Reshaping a nanobody against a Streptococcus phage protein

Target, a Streptococcus phage protein or one domain of it: MKNRIIDVFKVVNCLLVITVENPDFEDLRVNQFVKIGDKKYRVRSVPMIHSTPPQSVLNRDTFTIDYTDDEWLDKEAVFTTN

Starting nanobody: QVQLVESGGGLVQAGGSLRLSCAASGSISSYQLEGWYRQAPGKQRELVATINSPGRTYYADSVKGRFTISRDNAKNTVYLQMNSLKPEDTAVYYCRHLLVTEEDMPVYWGQGTQVTVSS

Co-folded model of the target and the binder:
């Protein structure tokens, strides 16, 4: 399963921080949409990478969405390219 | 700024054990998601294990039951205990810290430590 959600953390004042395994989004951008279950969310942020490993592979596996009470652990995140 | 230093890699026979350590300097007290990733030659970097601030762990299916992630908050160090090692576990292992502050979500990577498992 690509983009399987393995961690969901509530950040004070309205964000969920979502981390996936088997990520397929190297160039995810703020305001792209992600579908989780039957709902669609806007990506609010991506983490800032401060150090790059000696091998130049970007490893993006985390993004944020607006807070929701829904339970997304173990679901697949599907990003639209358009 | 946070600096991560991995140690504990090396050459080990199949079926053996190693314990990796990732010491963090300049740690932040907010939310943290700490983890180990690995990259074998010619492959994409893959998740091995994570531990979050409350202590919830996650393991890739390929390592479940063999690897254990743990954290010593007093030493600001994350460990990966690797048991029943297989040649397929041969890779460079990287620790990673995701921090969430009021201002941003910085990600820090270590420089990596080589693990080689001989048959």

The site lay mostly on the target's strands. The nanobody's CDR1 and CDR2 sat near target Ile6, Asp7, Phe9 and Glu21, while CDR3 paired backbone to backbone with target Met48 and His50 and formed a salt bridge to target Asp61. Numbering is sequential along each chain, without an antibody scheme. Every structure and outcome here was computed, and nothing was measured experimentally.

Trial 1. Y58P, in CDR2, gave a large predicted gain over the start and became the running best. Tyr58 had packed on target Ile6 and Glu21 and hydrogen-bonded to the latter, whereas proline lay against target Asp7. Binder Leu33 and Asn52 picked up target Phe9, and binder Gln32 reached target Val11, so better nonpolar packing may have outweighed the lost bond.

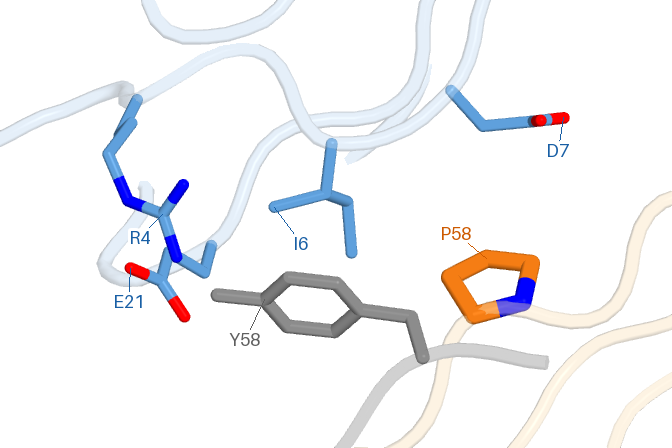
Y58P near target Ile6, Asp7 and Glu21, with the old side chain gray, the new one orange and target residues blue. The close-ups each come from a single predicted structure, whose polar contacts are dashed; the text counts only contacts that most of the models share.

Trial 2. M105L, in CDR3, scored far below the running best. Met105 had spread across target Ser45, Val46, Pro47, Thr62, Phe63 and Thr64. With leucine, the complex could not be modelled reliably. Perhaps the shorter, branched side chain fitted poorly with the loop as it then stood.

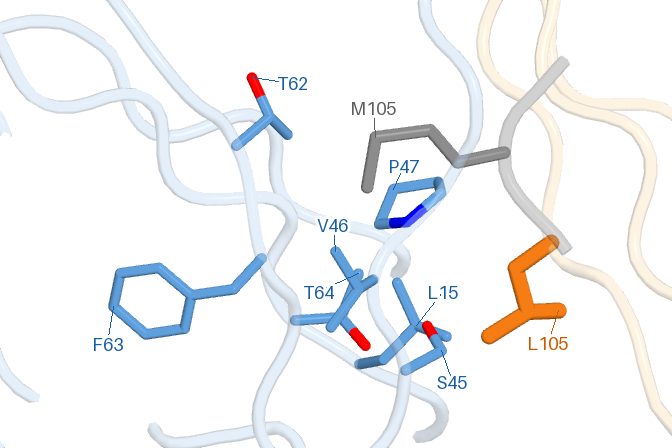
M105L among target Ser45, Val46, Pro47 and Thr64.

Trial 3. M105L+V107L was also a large predicted loss, with no dependable binding arrangement. Binder Val107 had packed on target Pro47 and Ile49. Enlarging it did not rescue Leu105, and its own effect remained unclear.

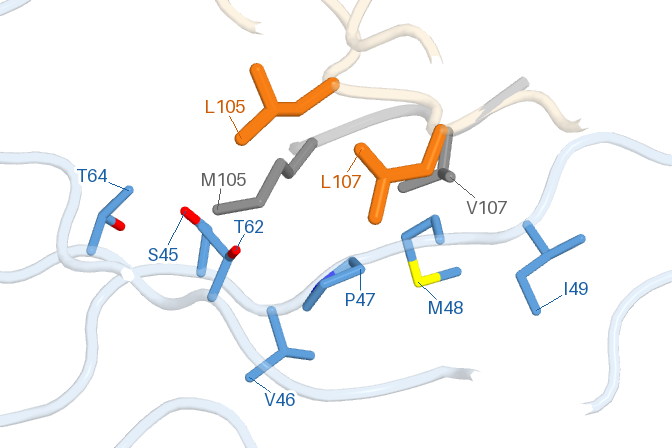
M105L+V107L, overlaid on the earlier pose, near target Pro47, Met48 and Ile49.

Trial 4. Y108M, in CDR3, was predicted to weaken binding sharply. Tyr108 had rested on target His50, and the variant's placement was uncertain. A flat aromatic ring may suit that histidine better than a flexible chain does.

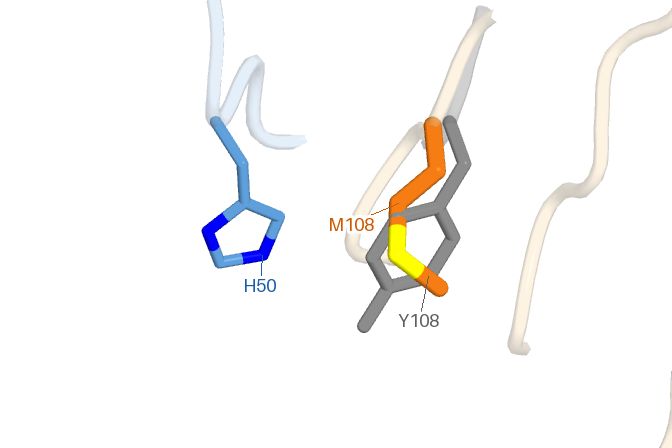
Y108M beside target His50.

Trial 5. P58Y+P106M+V107L scored above the running best and replaced it. The pose shifted, and the restored Tyr58 packed on target Arg4, Ile6 and Glu21, regaining its hydrogen bond. Met106 touched target Met48 as well as His50, while Leu107 kept valine's packing and backbone bonds. Fuller CDR3 packing plausibly helped, though no single mutation could be credited.

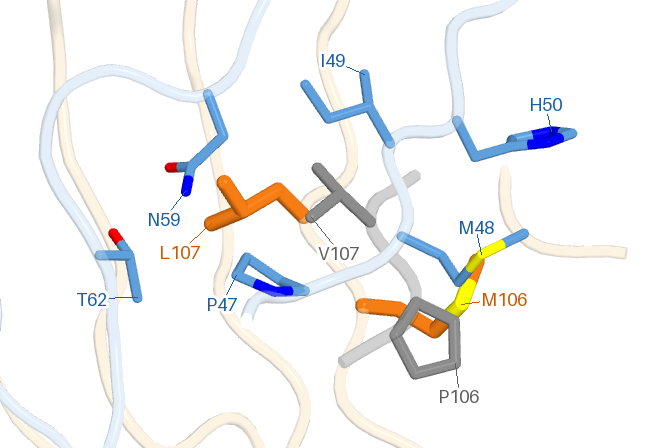
P106M and V107L against target Pro47, Met48, Ile49 and His50.

Trial 6. Y58K+V100F+L107P was expected to be a much weaker binder, and no trustworthy pose emerged. The mutations replaced the tyrosine facing target Glu21 and enlarged a valine that packed on target Phe9 and Val17. Proline also lacks a backbone NH, so at binder position 107 it may have disrupted pairing with target Met48 and His50.

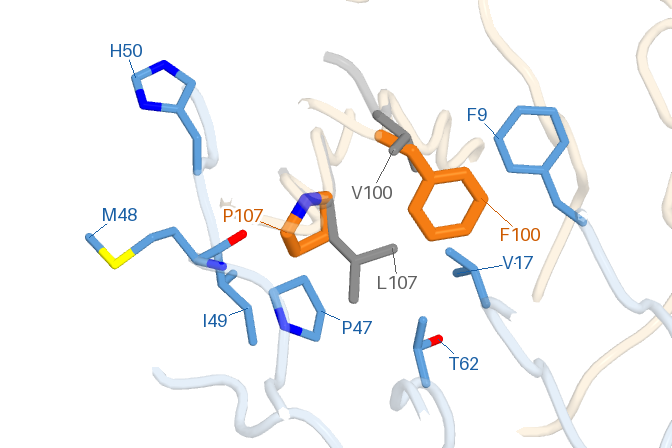
V100F and L107P, overlaid on the earlier pose, near target Phe9, Val17, Met48 and His50.

Trial 7. Y58S+L98P+M106Y was predicted to destabilize the complex greatly. Besides the packing of Tyr58, it put at risk binder Leu98 on target Thr62 and binder Met106 on target Met48 and His50. Proline might have distorted CDR3, but the model was too uncertain to assign a cause.

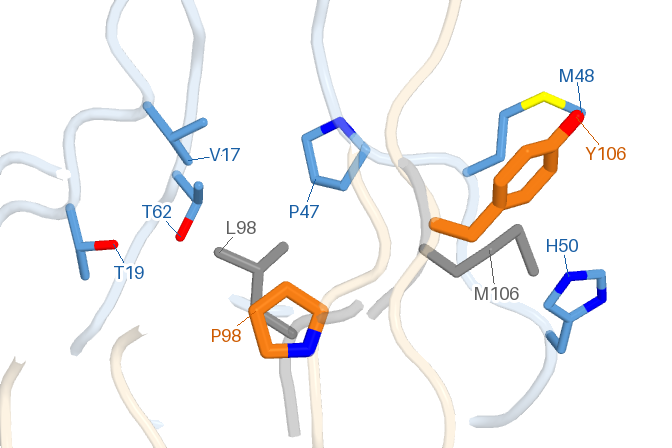
L98P and M106Y near target Met48, His50 and Thr62.

Trial 8. Y58F+R96G brought a large predicted loss. Phe58, lacking the hydroxyl, lost the bond to target Glu21 and packed only on target Ile6. Gly96, in CDR3, gave up the salt bridge to target Asp61. Since trial 1 had tolerated losing the Glu21 bond, the missing salt bridge was the likelier cause.

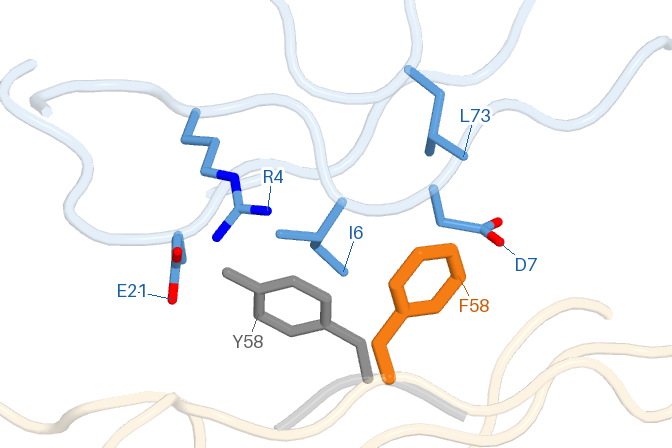
Y58F near target Arg4, Ile6 and Glu21.

Trial 9. D104G+M106P+L107V fell far below the running best. Pro106 only grazed target Met48 and His50, and Val107 kept its backbone bonds but lost target Ile49. Binder position 104 had no lasting target contact in either form. Thinner packing or a looser loop could have been responsible.

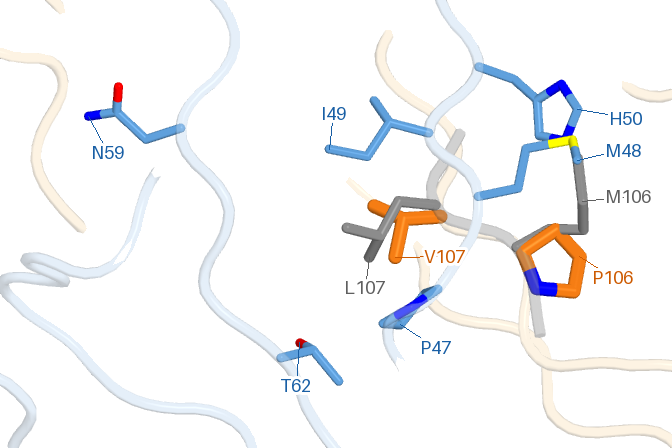
M106P and L107V near target Met48, Ile49 and His50.

Trial 10. E34I+M105L scored about level with the running best, which was kept. Neither residue at position 34, in CDR1, held on to the target. Leu105 retained methionine's packing on target Val17, Val46 and Pro47 and its backbone bond to target Met48, but lost target Ser45 and Thr64. Unlike in trial 2, leucine was tolerated, suggesting that its fit depended on the rest of the binder.

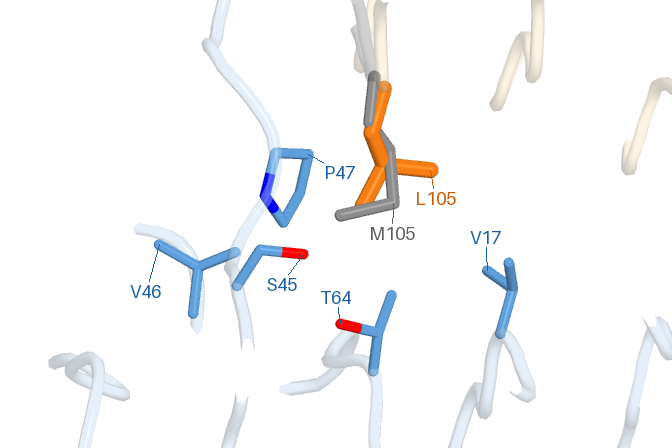
M105L near target Val17, Ser45, Val46, Pro47 and Thr64.

Trial 11. M105L+M106G was predicted to strengthen binding and became the running best. Leu105 sat as in trial 10, while Gly106 merely brushed target Pro47, Met48 and His50. Binder Leu98 moved from target Thr62 to Val17. The contacts did not readily explain the gain, though glycine's backbone freedom may have let its neighbors settle more comfortably.

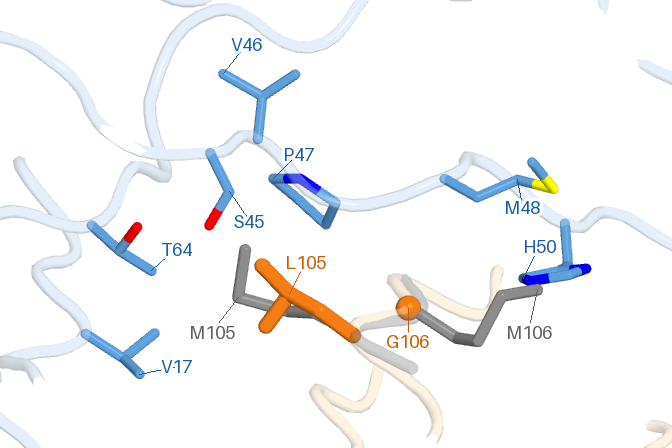
M105L+M106G near target Val17, Pro47, Met48 and His50.

Trial 12. L33F+Y108K scored far below the running best. Leu33, in CDR1, had packed on target Asp7 and Thr19, and Tyr108 on target His50. The pose shifted, and neither replacement kept a steady contact. Phenylalanine may have been too bulky, and lysine a poor substitute for a ring.

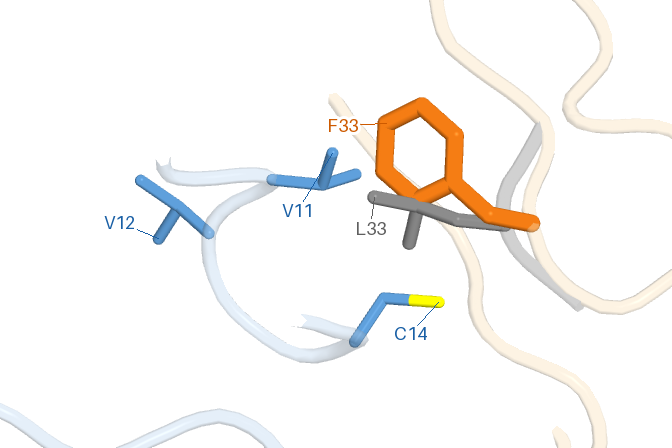
L33F, with the old binder overlaid on the new pose, near target Val11, Val12 and Cys14.

Trial 13. L33R+L107I was expected to bind much more weakly. Yet Arg33 kept leucine's packing and added hydrogen bonds to target Thr19 and Thr62 and a salt bridge to target Asp61, while Ile107 preserved the contacts of Leu107. Binder Leu47 did lose target Ile6, and binder Leu98 left target Val17. Possibly the new polar bonds failed to repay the cost of burying a charge.

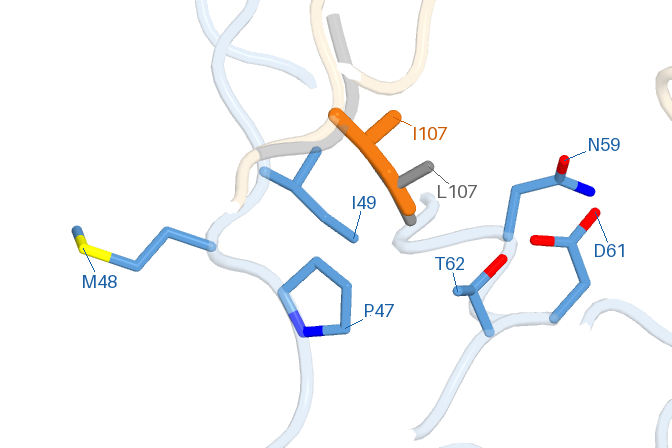
L107I near target Pro47, Met48 and Ile49.

Trial 14. L33S+L105Y+Y108L produced a large predicted loss. Tyr105 extended to target Ser45 and Thr64, and Leu108 still touched target His50, but Ser33 lost target Asp7 and Thr19. Binder Val100 also left target Val17. Broader coverage at 105 apparently did not offset the other changes.

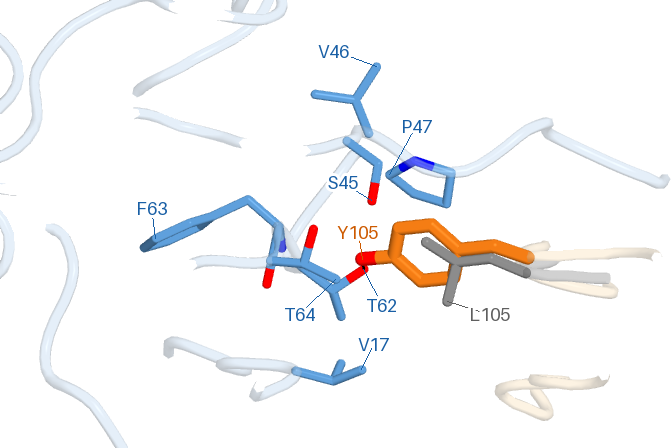
L105Y near target Ser45, Val46, Pro47 and Thr64.

Trial 15. R56E+L105F was predicted to destabilize the complex severely, leaving no credible pose. Arg56, in CDR2, had hydrogen-bonded to the backbone of target Ile6 and packed on target Leu73. Glutamate could not donate that bond and might have been repelled by target Asp7. The share due to Phe105 was unknown.

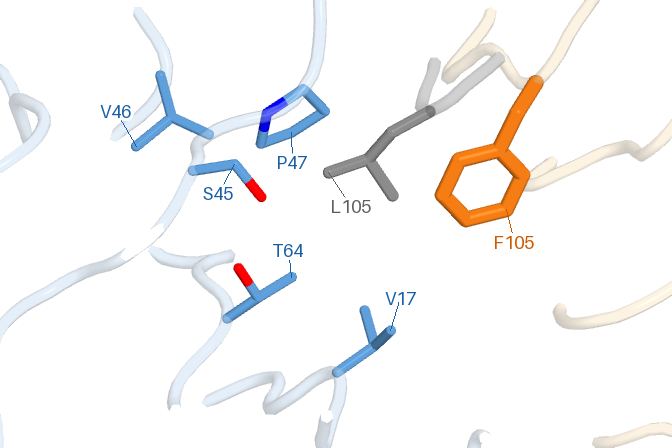
L105F, overlaid on the earlier pose, near target Val17, Val46 and Pro47.

Trial 16. L105G scored far below the running best and could not be placed with confidence. It removed the side chain that covered target Val17, Val46 and Pro47. Glycine could in principle still bond to the backbone of target Met48, so the lost packing or added flexibility probably mattered.

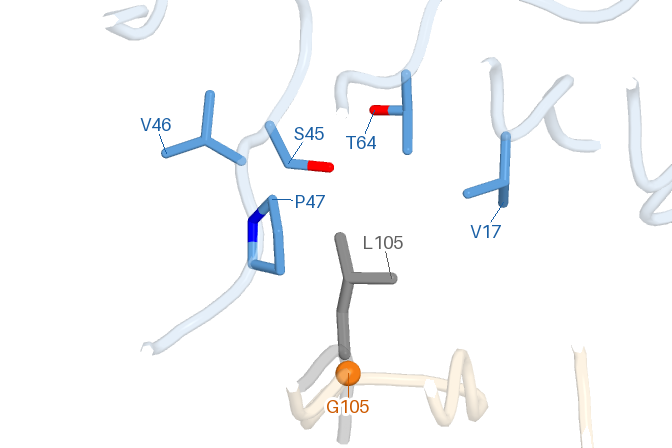
L105G, overlaid on the earlier pose, near target Val17, Val46 and Pro47.

The best design overall came from trial 11 and differed from the start by M105L+P106G+V107L. It had a confidently modelled interface and was expected to be a much stronger binder than the starting nanobody.

Final nanobody: QVQLVESGGGLVQAGGSLRLSCAASGSISSYQLEGWYRQAPGKQRELVATINSPGRTYYADSVKGRFTISRDNAKNTVYLQMNSLKPEDTAVYYCRHLLVTEEDLGLYWGQGTQVTVSS

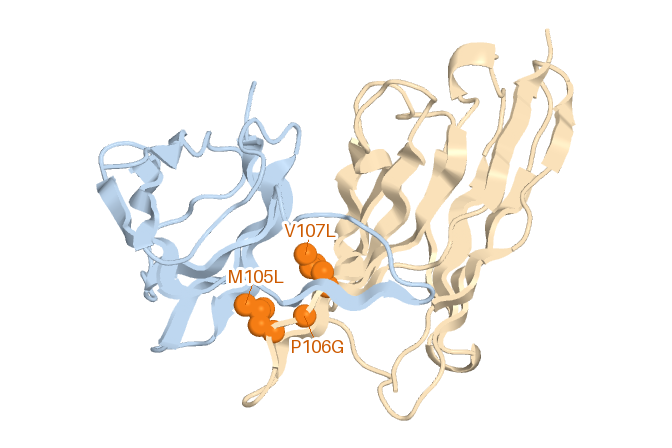
The final complex, with the target pale blue, the binder pale orange and side chains that differ from the start as orange spheres.

Against this target, the predictions favored a CDR3 that pairs its backbone with target Met48 and His50 and lays nonpolar side chains alongside. That meant leucine or methionine at binder position 105 over target Val46 and Pro47, leucine at 107 over target Pro47 and Ile49, and tyrosine at 108 against target His50. Position 106 needed little contact, with glycine favored in combination with Leu105.

Elsewhere, the best designs kept binder Leu33 against target Asp7 and Thr19, Arg56 by target Ile6, and Arg96 paired with target Asp61. Position 58 accepted tyrosine or proline, depending on context. The predictions argued against glycine at 105 and methionine at 108. Less certainly, because these mutations came in groups, they disfavored proline at 98 or 107, losing either of those arginines, and aromatic, charged or small replacements for Leu33.